# Side-chain preferences of a minibinder at the surface of phosphoglycolate phosphatase

The target was phosphoglycolate phosphatase from a Planctomycetota bacterium: MTSRPSRSAPIHGVLYDHDGTLVNSLPVVVAATNRALREHGHAEDAGAAIIAAMVLPTAPRMGHHSGVTDSARQWQLAHAFYRIARELAGLATLYPGVPELLAAAAVRGLPQGVVSNNDGGFVRAVLTGFGLDHHFAALIGEQDMPAPKPDPAGLLLAAGLMARPPGDCIFVGDSGSDAAAAHAAGMRSVGVTWGIHTPEQVRAMGFDWVVERPGEIAELL

The starting design was an 85-residue minibinder: DEELMKRFEELVERFREKYGDSLKLSAEKKGNKITLTLRLPNGLNIVYLIRTYEFSKEEIVEEVEKGLERLMYLYKQYKRNVEKQ

This is the structural model for those sequences.
Amino acid sequence: MTSRPSRSAPIHGVLYDHDGTLVNSLPVVVAATNRALREHGHAEDAGAAIIAAMVLPTAPRMGHHSGVTDSARQWQLAHAFYRIARELAGLATLYPGVPELLAAAAVRGLPQGVVSNNDGGFVRAVLTGFGLDHHFAALIGEQDMPAPKPDPAGLLLAAGLMARPPGDCIFVGDSGSDAAAAHAAGMRSVGVTWGIHTPEQVRAMGFDWVVERPGEIAELL
Amino acid sequence: DEELMKRFEELVERFREKYGDSLKLSAEKKGNKITLTLRLPNGLNIVYLIRTYEFSKEEIVEEVEKGLERLMYLYKQYKRNVEKQ
Repeated sequence: MTSRPSRSAPIHGVLYDHDGTLVNSLPVVVAATNRALREHGHAEDAGAAIIAAMVLPTAPRMGHHSGVTDSARQWQLAHAFYRIARELAGLATLYPGVPELLAAAAVRGLPQGVVSNNDGGFVRAVLTGFGLDHHFAALIGEQDMPAPKPDPAGLLLAAGLMARPPGDCIFVGDSGSDAAAAHAAGMRSVGVTWGIHTPEQVRAMGFDWVVERPGEIAELL
Repeated sequence: DEELMKRFEELVERFREKYGDSLKLSAEKKGNKITLTLRLPNGLNIVYLIRTYEFSKEEIVEEVEKGLERLMYLYKQYKRNVEKQ
């Protein structure tokens, strides 16, 4: 599985990351973090500080914002965050061109899926709220994977659910873990520059293609 | 504890009774993880991972129920996609 098809080989399935690729979820993260903090008697934090701390897993991140060091209490805050994030899923926005890309793949008869390290309930709530869930043969969240990306397990599962060999699929993402997961699964990879990372950062991550708008992905299909 | 394990086994058994022997459901607890696995006829494994340190004991039962429902949902999606082939 270390070998993947050349860039010129046909594409018969499309898998996507969620956050930073299809959806801007940062407003949800900020709002849900601060509501969870308030509900548990803690001061809110600045949006920029919340975004900067997203390098941490959620429970330690909630500890960072709240000052709570006890692991059980950090998990209490994290579960409140996840519950509230699902309630506030409507604050997420689609990147321009995303609905058109999904429709273009659908018109071509290509199965599509989502593979995210994020909470599966949140991913499903967001995509259902936009009426886009019907495009996906597989919606794979953190709970559906034995290990998060860059481990390829979630991508391999999604390809299997789509009834496609991994080599027939591309994975579209915005981070180095996305490129690594795709290549470990034997998939070609597309890096997008409109998400969380700068275009310069994305170009350094080892993707097979780097694109600046969703329409460029549709051109590959 | 013993009561949690008994309820866990009851949920898994009810699921097997509902969906029959054609689907191979297993549930395994190892350390801080519960893994629910549904093995499809083609050998693909659909999983649901529960990290027990993220939940109270009462919440774990609820999460197992969600996991079983999730496995069946993905099985139905798989079946639909295979039938379209």

The site ran from a target helix bearing W75, H79 and R86, past R124 and the E142 to P146 segment, to L157, G160, L161 and R164. The binder faced it with its third strand, the following loop, its second helix and its C terminus. All structures and binding outcomes here were computed, and none was measured. Each candidate was made from, and compared with, the best design so far, and its substitutions were discarded unless described as kept.

## The third strand and the following loop

The first candidate, L44->I, altered a strand leucine that rested against target L157 and G160. It was expected to weaken the complex. Isoleucine touched G160 but not L157, suggesting that branching next to the backbone cost the side chain some reach.

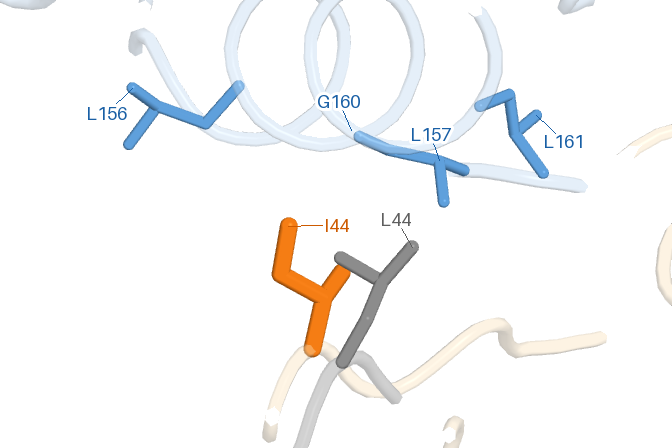
L44->I near target L157, G160 and L161, with the old side chain gray, the new one orange and target residues blue. The close-ups each come from a single predicted structure, whose polar contacts are dashed; a bond that most other predictions lack is treated as absent in the text.

Further along the strand, V47->A shortened a valine that lay against target M145. The predicted grip on the target loosened greatly. No reliable bound arrangement emerged, so any reason is an inference, but a lone methyl group probably offered the methionine too little nonpolar surface.

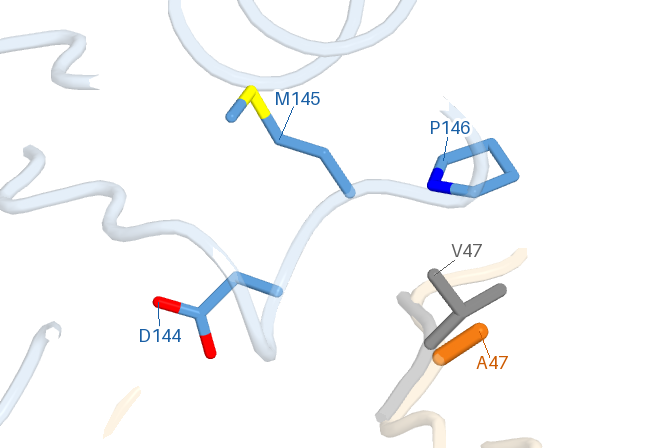
V47->A beside target D144, M145 and P146.

V47->R replaced the same M145 contact with a long, charged side chain. Against the best design so far, predicted binding was far weaker. The binder again could not be placed with confidence. Taken with alanine, this suggested a need for moderate hydrophobic bulk.

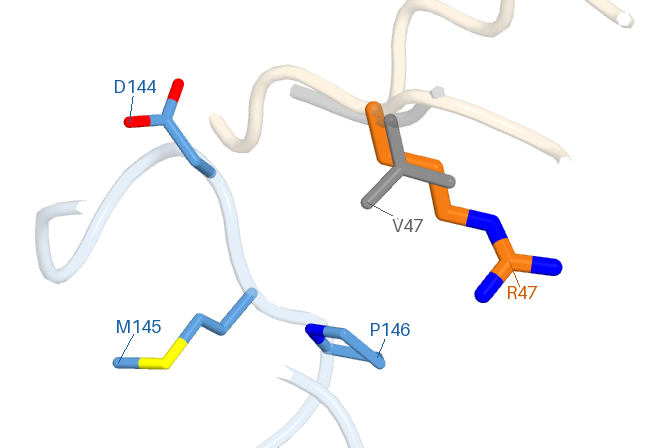
V47->R beside target D144, M145 and P146.

In the loop, Y53->L removed an aromatic ring that leaned on target W75. The substitution was expected to strengthen the complex and was kept. Leucine still met W75, and binder R51 now joined it, although binder E54 lost its backbone hydrogen bond to target H79. A smaller residue may have let its neighbors settle around the tryptophan.

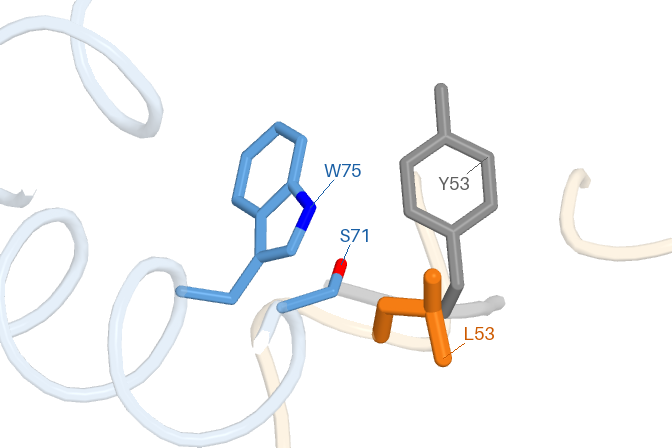
Y53->L near target S71 and W75.

Y48->T changed the strand tyrosine that covered target Q143. The computed grip loosened greatly, and the model found no convincing placement. Threonine presumably could not replace the broad face that the ring presented to the glutamine.

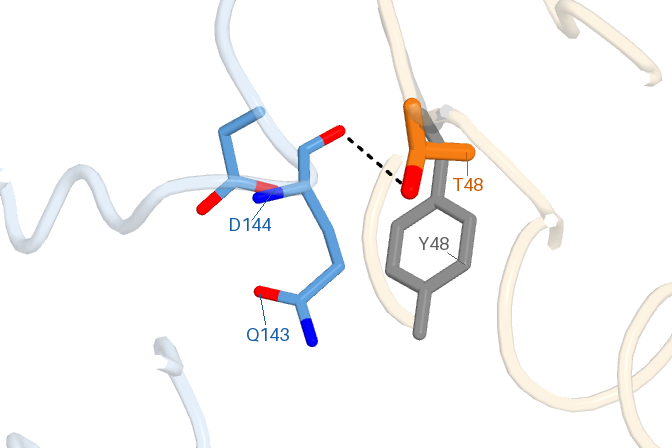
Y48->T near target Q143 and D144.

F55->L altered the loop phenylalanine resting on target H79. This candidate was predicted to bind far more weakly than the best design so far. Leucine still touched H79, while binder E54 lost contact with that histidine and binder L53 gained a backbone hydrogen bond to it. The loop apparently rearranged, but these contacts did not explain so large a loss.

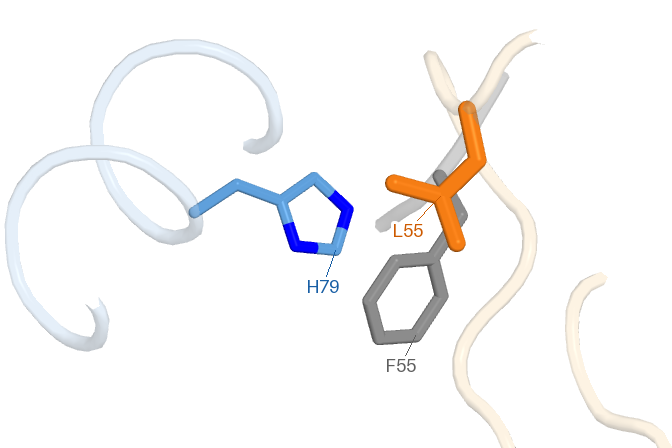
F55->L beside target H79.

The next candidate combined V47->I, R51->Q and K66->E. V47 had touched target M145, R51 had lain on W75 and formed a salt bridge with E142, and K66, in the second helix, had no stable partner. Together they were expected to weaken the complex. I47 met target D144 and P146 instead of M145, Q51 retained W75 without the salt bridge, and E66 paired with R124. The loop's contacts also shifted, and no single substitution could be blamed.

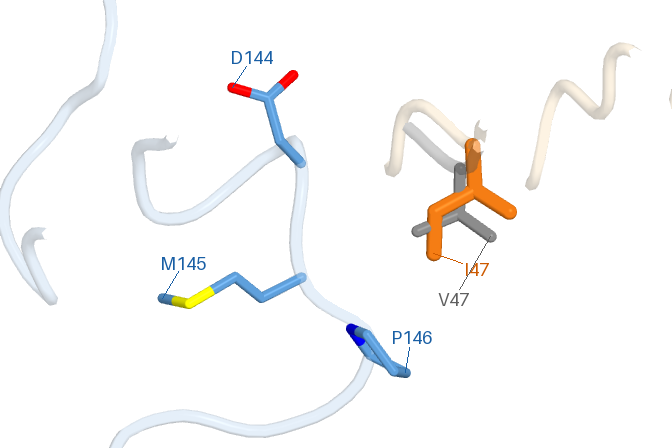
V47->I beside target D144, M145 and P146.

## The first helix and the loop

F8->A truncated a residue of the binder's first helix that made no lasting contact with the target. The modelled grip loosened. Alanine made no such contact either, but binder L53 came away from target W75. The phenylalanine may have supported the fold that positioned the loop.

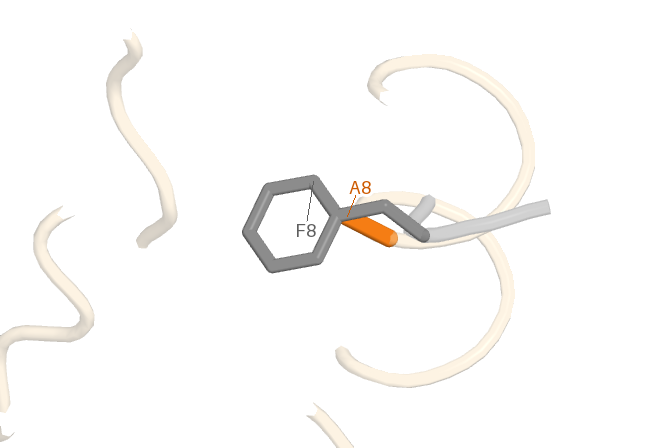
F8->A, with no target residue close enough to be drawn.

E54->D shortened a loop glutamate that lay against target W75, H79 and Y82. Relative to the best design so far, predicted binding was far weaker. Aspartate touched Q76 instead, and binder L53 gained a backbone hydrogen bond to H79. A carboxylate held closer to the backbone may have fitted poorly among these aromatic residues.

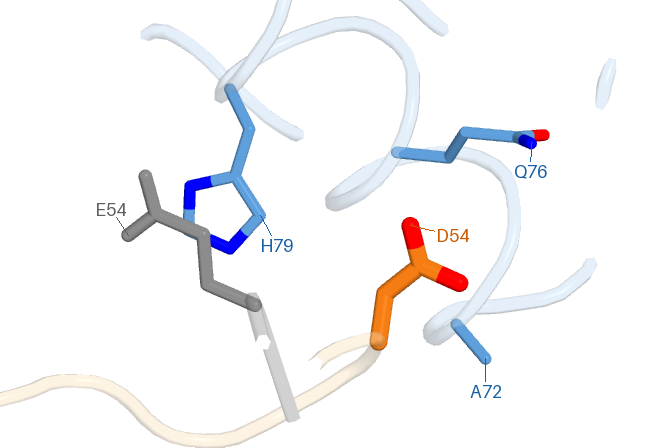
E54->D near target A72, Q76 and H79, with the old binder laid onto the new pose.

V47->I, L53->E and E54->G were then made together. V47 had contacted target M145, L53 had contacted W75, and E54 had contacted W75, H79 and Y82. The combination was expected to strengthen the complex, and all three were kept. I47 covered both M145 and P146. E53 lay against S71, A72 and W75, hydrogen-bonded to S71 and the A72 backbone, and used its own backbone to bond to H79, while G54 only grazed the helix. Glycine may have freed the loop to seat E53, although the individual contributions were not separated.

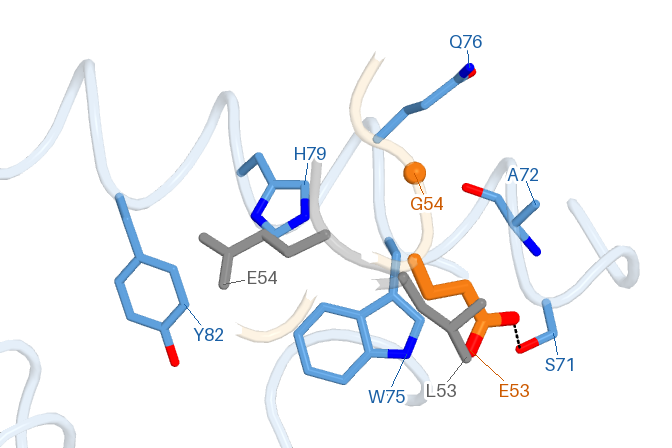
L53->E and E54->G near target S71, A72, W75, Q76, H79 and Y82.

## The second helix and the strand

K66->E reversed the charge of a lysine that now sat near the similarly charged target R86. The predicted grip neither tightened nor loosened appreciably. Glutamate formed a salt bridge with R86, but such pairs often contribute little when water competes for both charges, which may have applied here.

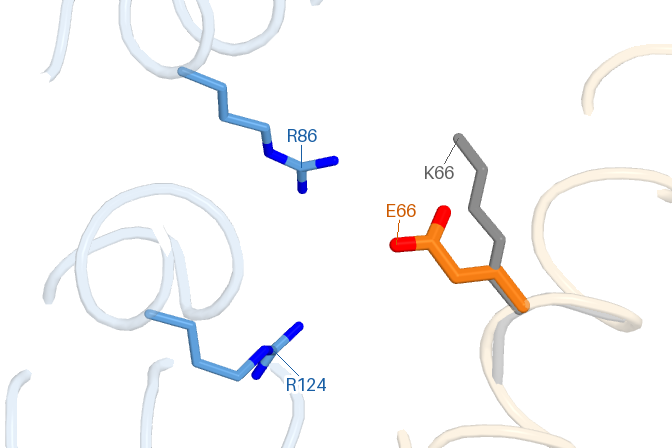
K66->E near target R86 and R124.

L49->N changed a strand residue that touched target P146 and shared a backbone hydrogen bond with Q143. Predicted binding was about equivalent to that of the best design so far. The backbone bond survived, and asparagine exchanged the P146 contact for a hydrogen bond to the M145 backbone, plausibly an even trade.

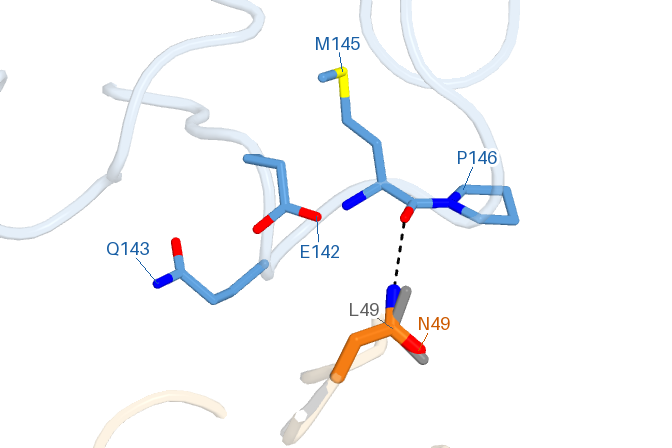
L49->N near target E142, Q143, M145 and P146.

Another candidate joined L44->V, E53->Y and Y78->N. L44 had rested on target L157, E53 had bonded to S71, A72 and H79 beside W75, and Y78 had brushed G160 and L161. The set was expected to weaken the complex greatly. The binder shifted on the target, V44 had no persistent contact, and N78 only skimmed L161. Y53 retained the packing and the H79 bond but not the bonds to S71 and A72. Losses at both ends of the interface probably contributed, in unknown proportions.

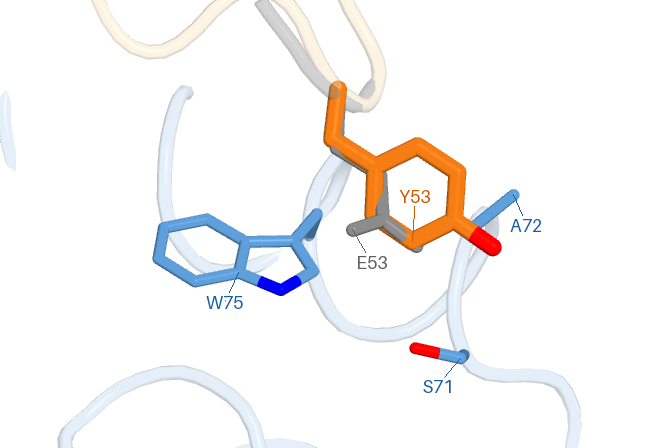
E53->Y near target S71, A72 and W75.

## The C terminus, loop and central contacts

Q85->Y replaced the terminal glutamine, which touched target A163 and hydrogen-bonded to R164. The computed grip tightened, and the substitution was kept. Tyrosine lay against P111 and bonded to R164 through its backbone. Binder Q77 and N81 also came against target A137, with N81 bonding to its backbone. Aromatic rings pack well on proline, and this anchor may have drawn the end of the helix closer.

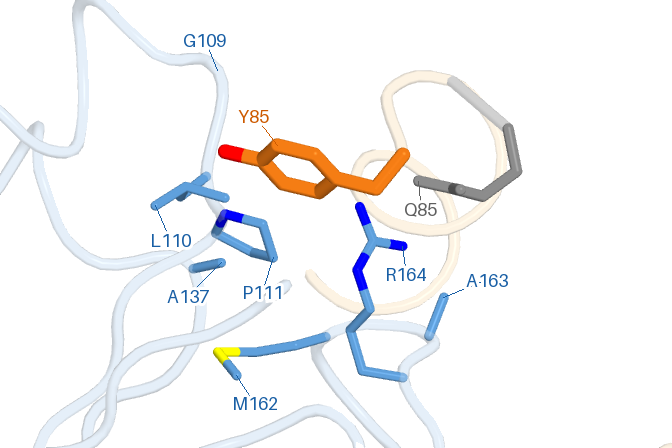
Q85->Y near target P111, A137, A163 and R164.

F55->L, at the residue resting on target H79, was next tested alongside E53, G54 and Y85. Its predicted binding roughly matched that of the best design so far. Leucine again preserved the H79 contact. The contrast with the earlier large loss suggested that the ring mattered less once the loop or the wider interface had other support.

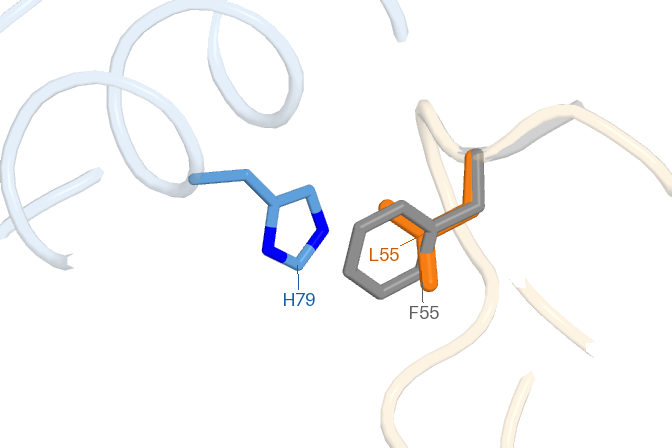
F55->L beside target H79.

L49->N and F55->L were also combined with R70->N. L49 had packed against and backbone-bonded to target Q143, and F55 had touched H79. R70 had lain against R124 despite their like charges, bonded to the L139 backbone and formed a salt bridge with D144. The set was expected to leave the complex essentially unchanged. N49 added its M145 backbone bond, L55 stayed on H79, and N70 hydrogen-bonded to R124 and D144. Binder Y73 reached R124, while Q77 and Y78 lost their packing on target A137 and L161. Relief of charge repulsion may have offset the losses.

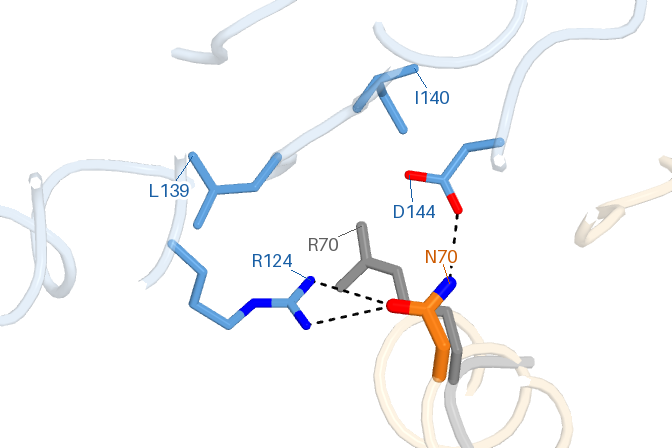
R70->N near target R124, L139, I140 and D144.

R51->Q, made alone, neutralized the arginine that lay on target W75 and paired with E142. The modelled grip stayed much the same. Glutamine retained the W75 contact without the salt bridge, implying that the charge pair added little in this design.

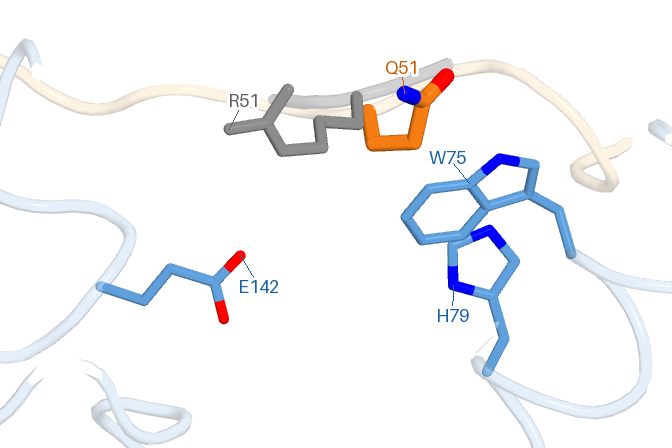
R51->Q near target W75, H79 and E142.

## What the target wants from a binder

The best design overall carried V47->I, Y53->E, E54->G and Q85->Y. It was predicted to bind far better than the start, through a confidently modelled interface: DEELMKRFEELVERFREKYGDSLKLSAEKKGNKITLTLRLPNGLNIIYLIRTEGFSKEEIVEEVEKGLERLMYLYKQYKRNVEKY

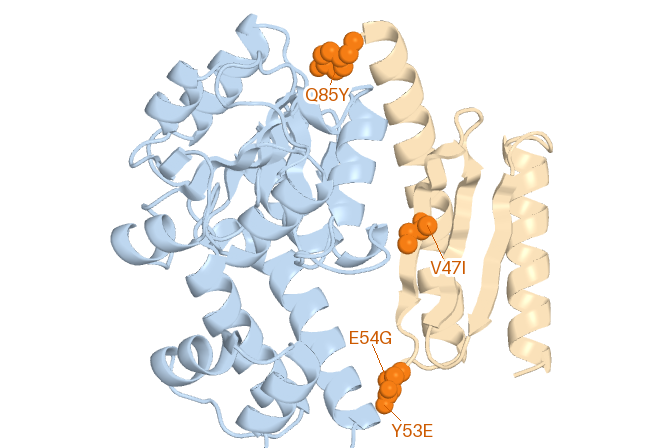
The final complex, with the target pale blue, the binder pale orange and side chains that differ from the start as orange spheres.

The predictions favored a binder strand with leucine at 44 against target L157 and L161, valine or isoleucine at 47 against M145, and tyrosine at 48 over Q143. Position 49 bonded to Q143 through its backbone and accepted leucine or asparagine. In the loop, they favored glutamate at 53 beside target S71, A72 and W75, tested together with glycine at 54. Phenylalanine was the safer choice at 55 against H79, since leucine was tolerated only in the later design. At the other end, they favored tyrosine at 85 against target P111, with binder Q77 and N81 meeting A137.

Salt bridges from binder positions 51 and 66 made little predicted difference, and asparagine at 70 was tolerated in combination. The models argued against alanine or arginine at 47, threonine at 48, aspartate at 54, branching next to the backbone at 44, and truncation of F8, even though that residue lay outside the interface.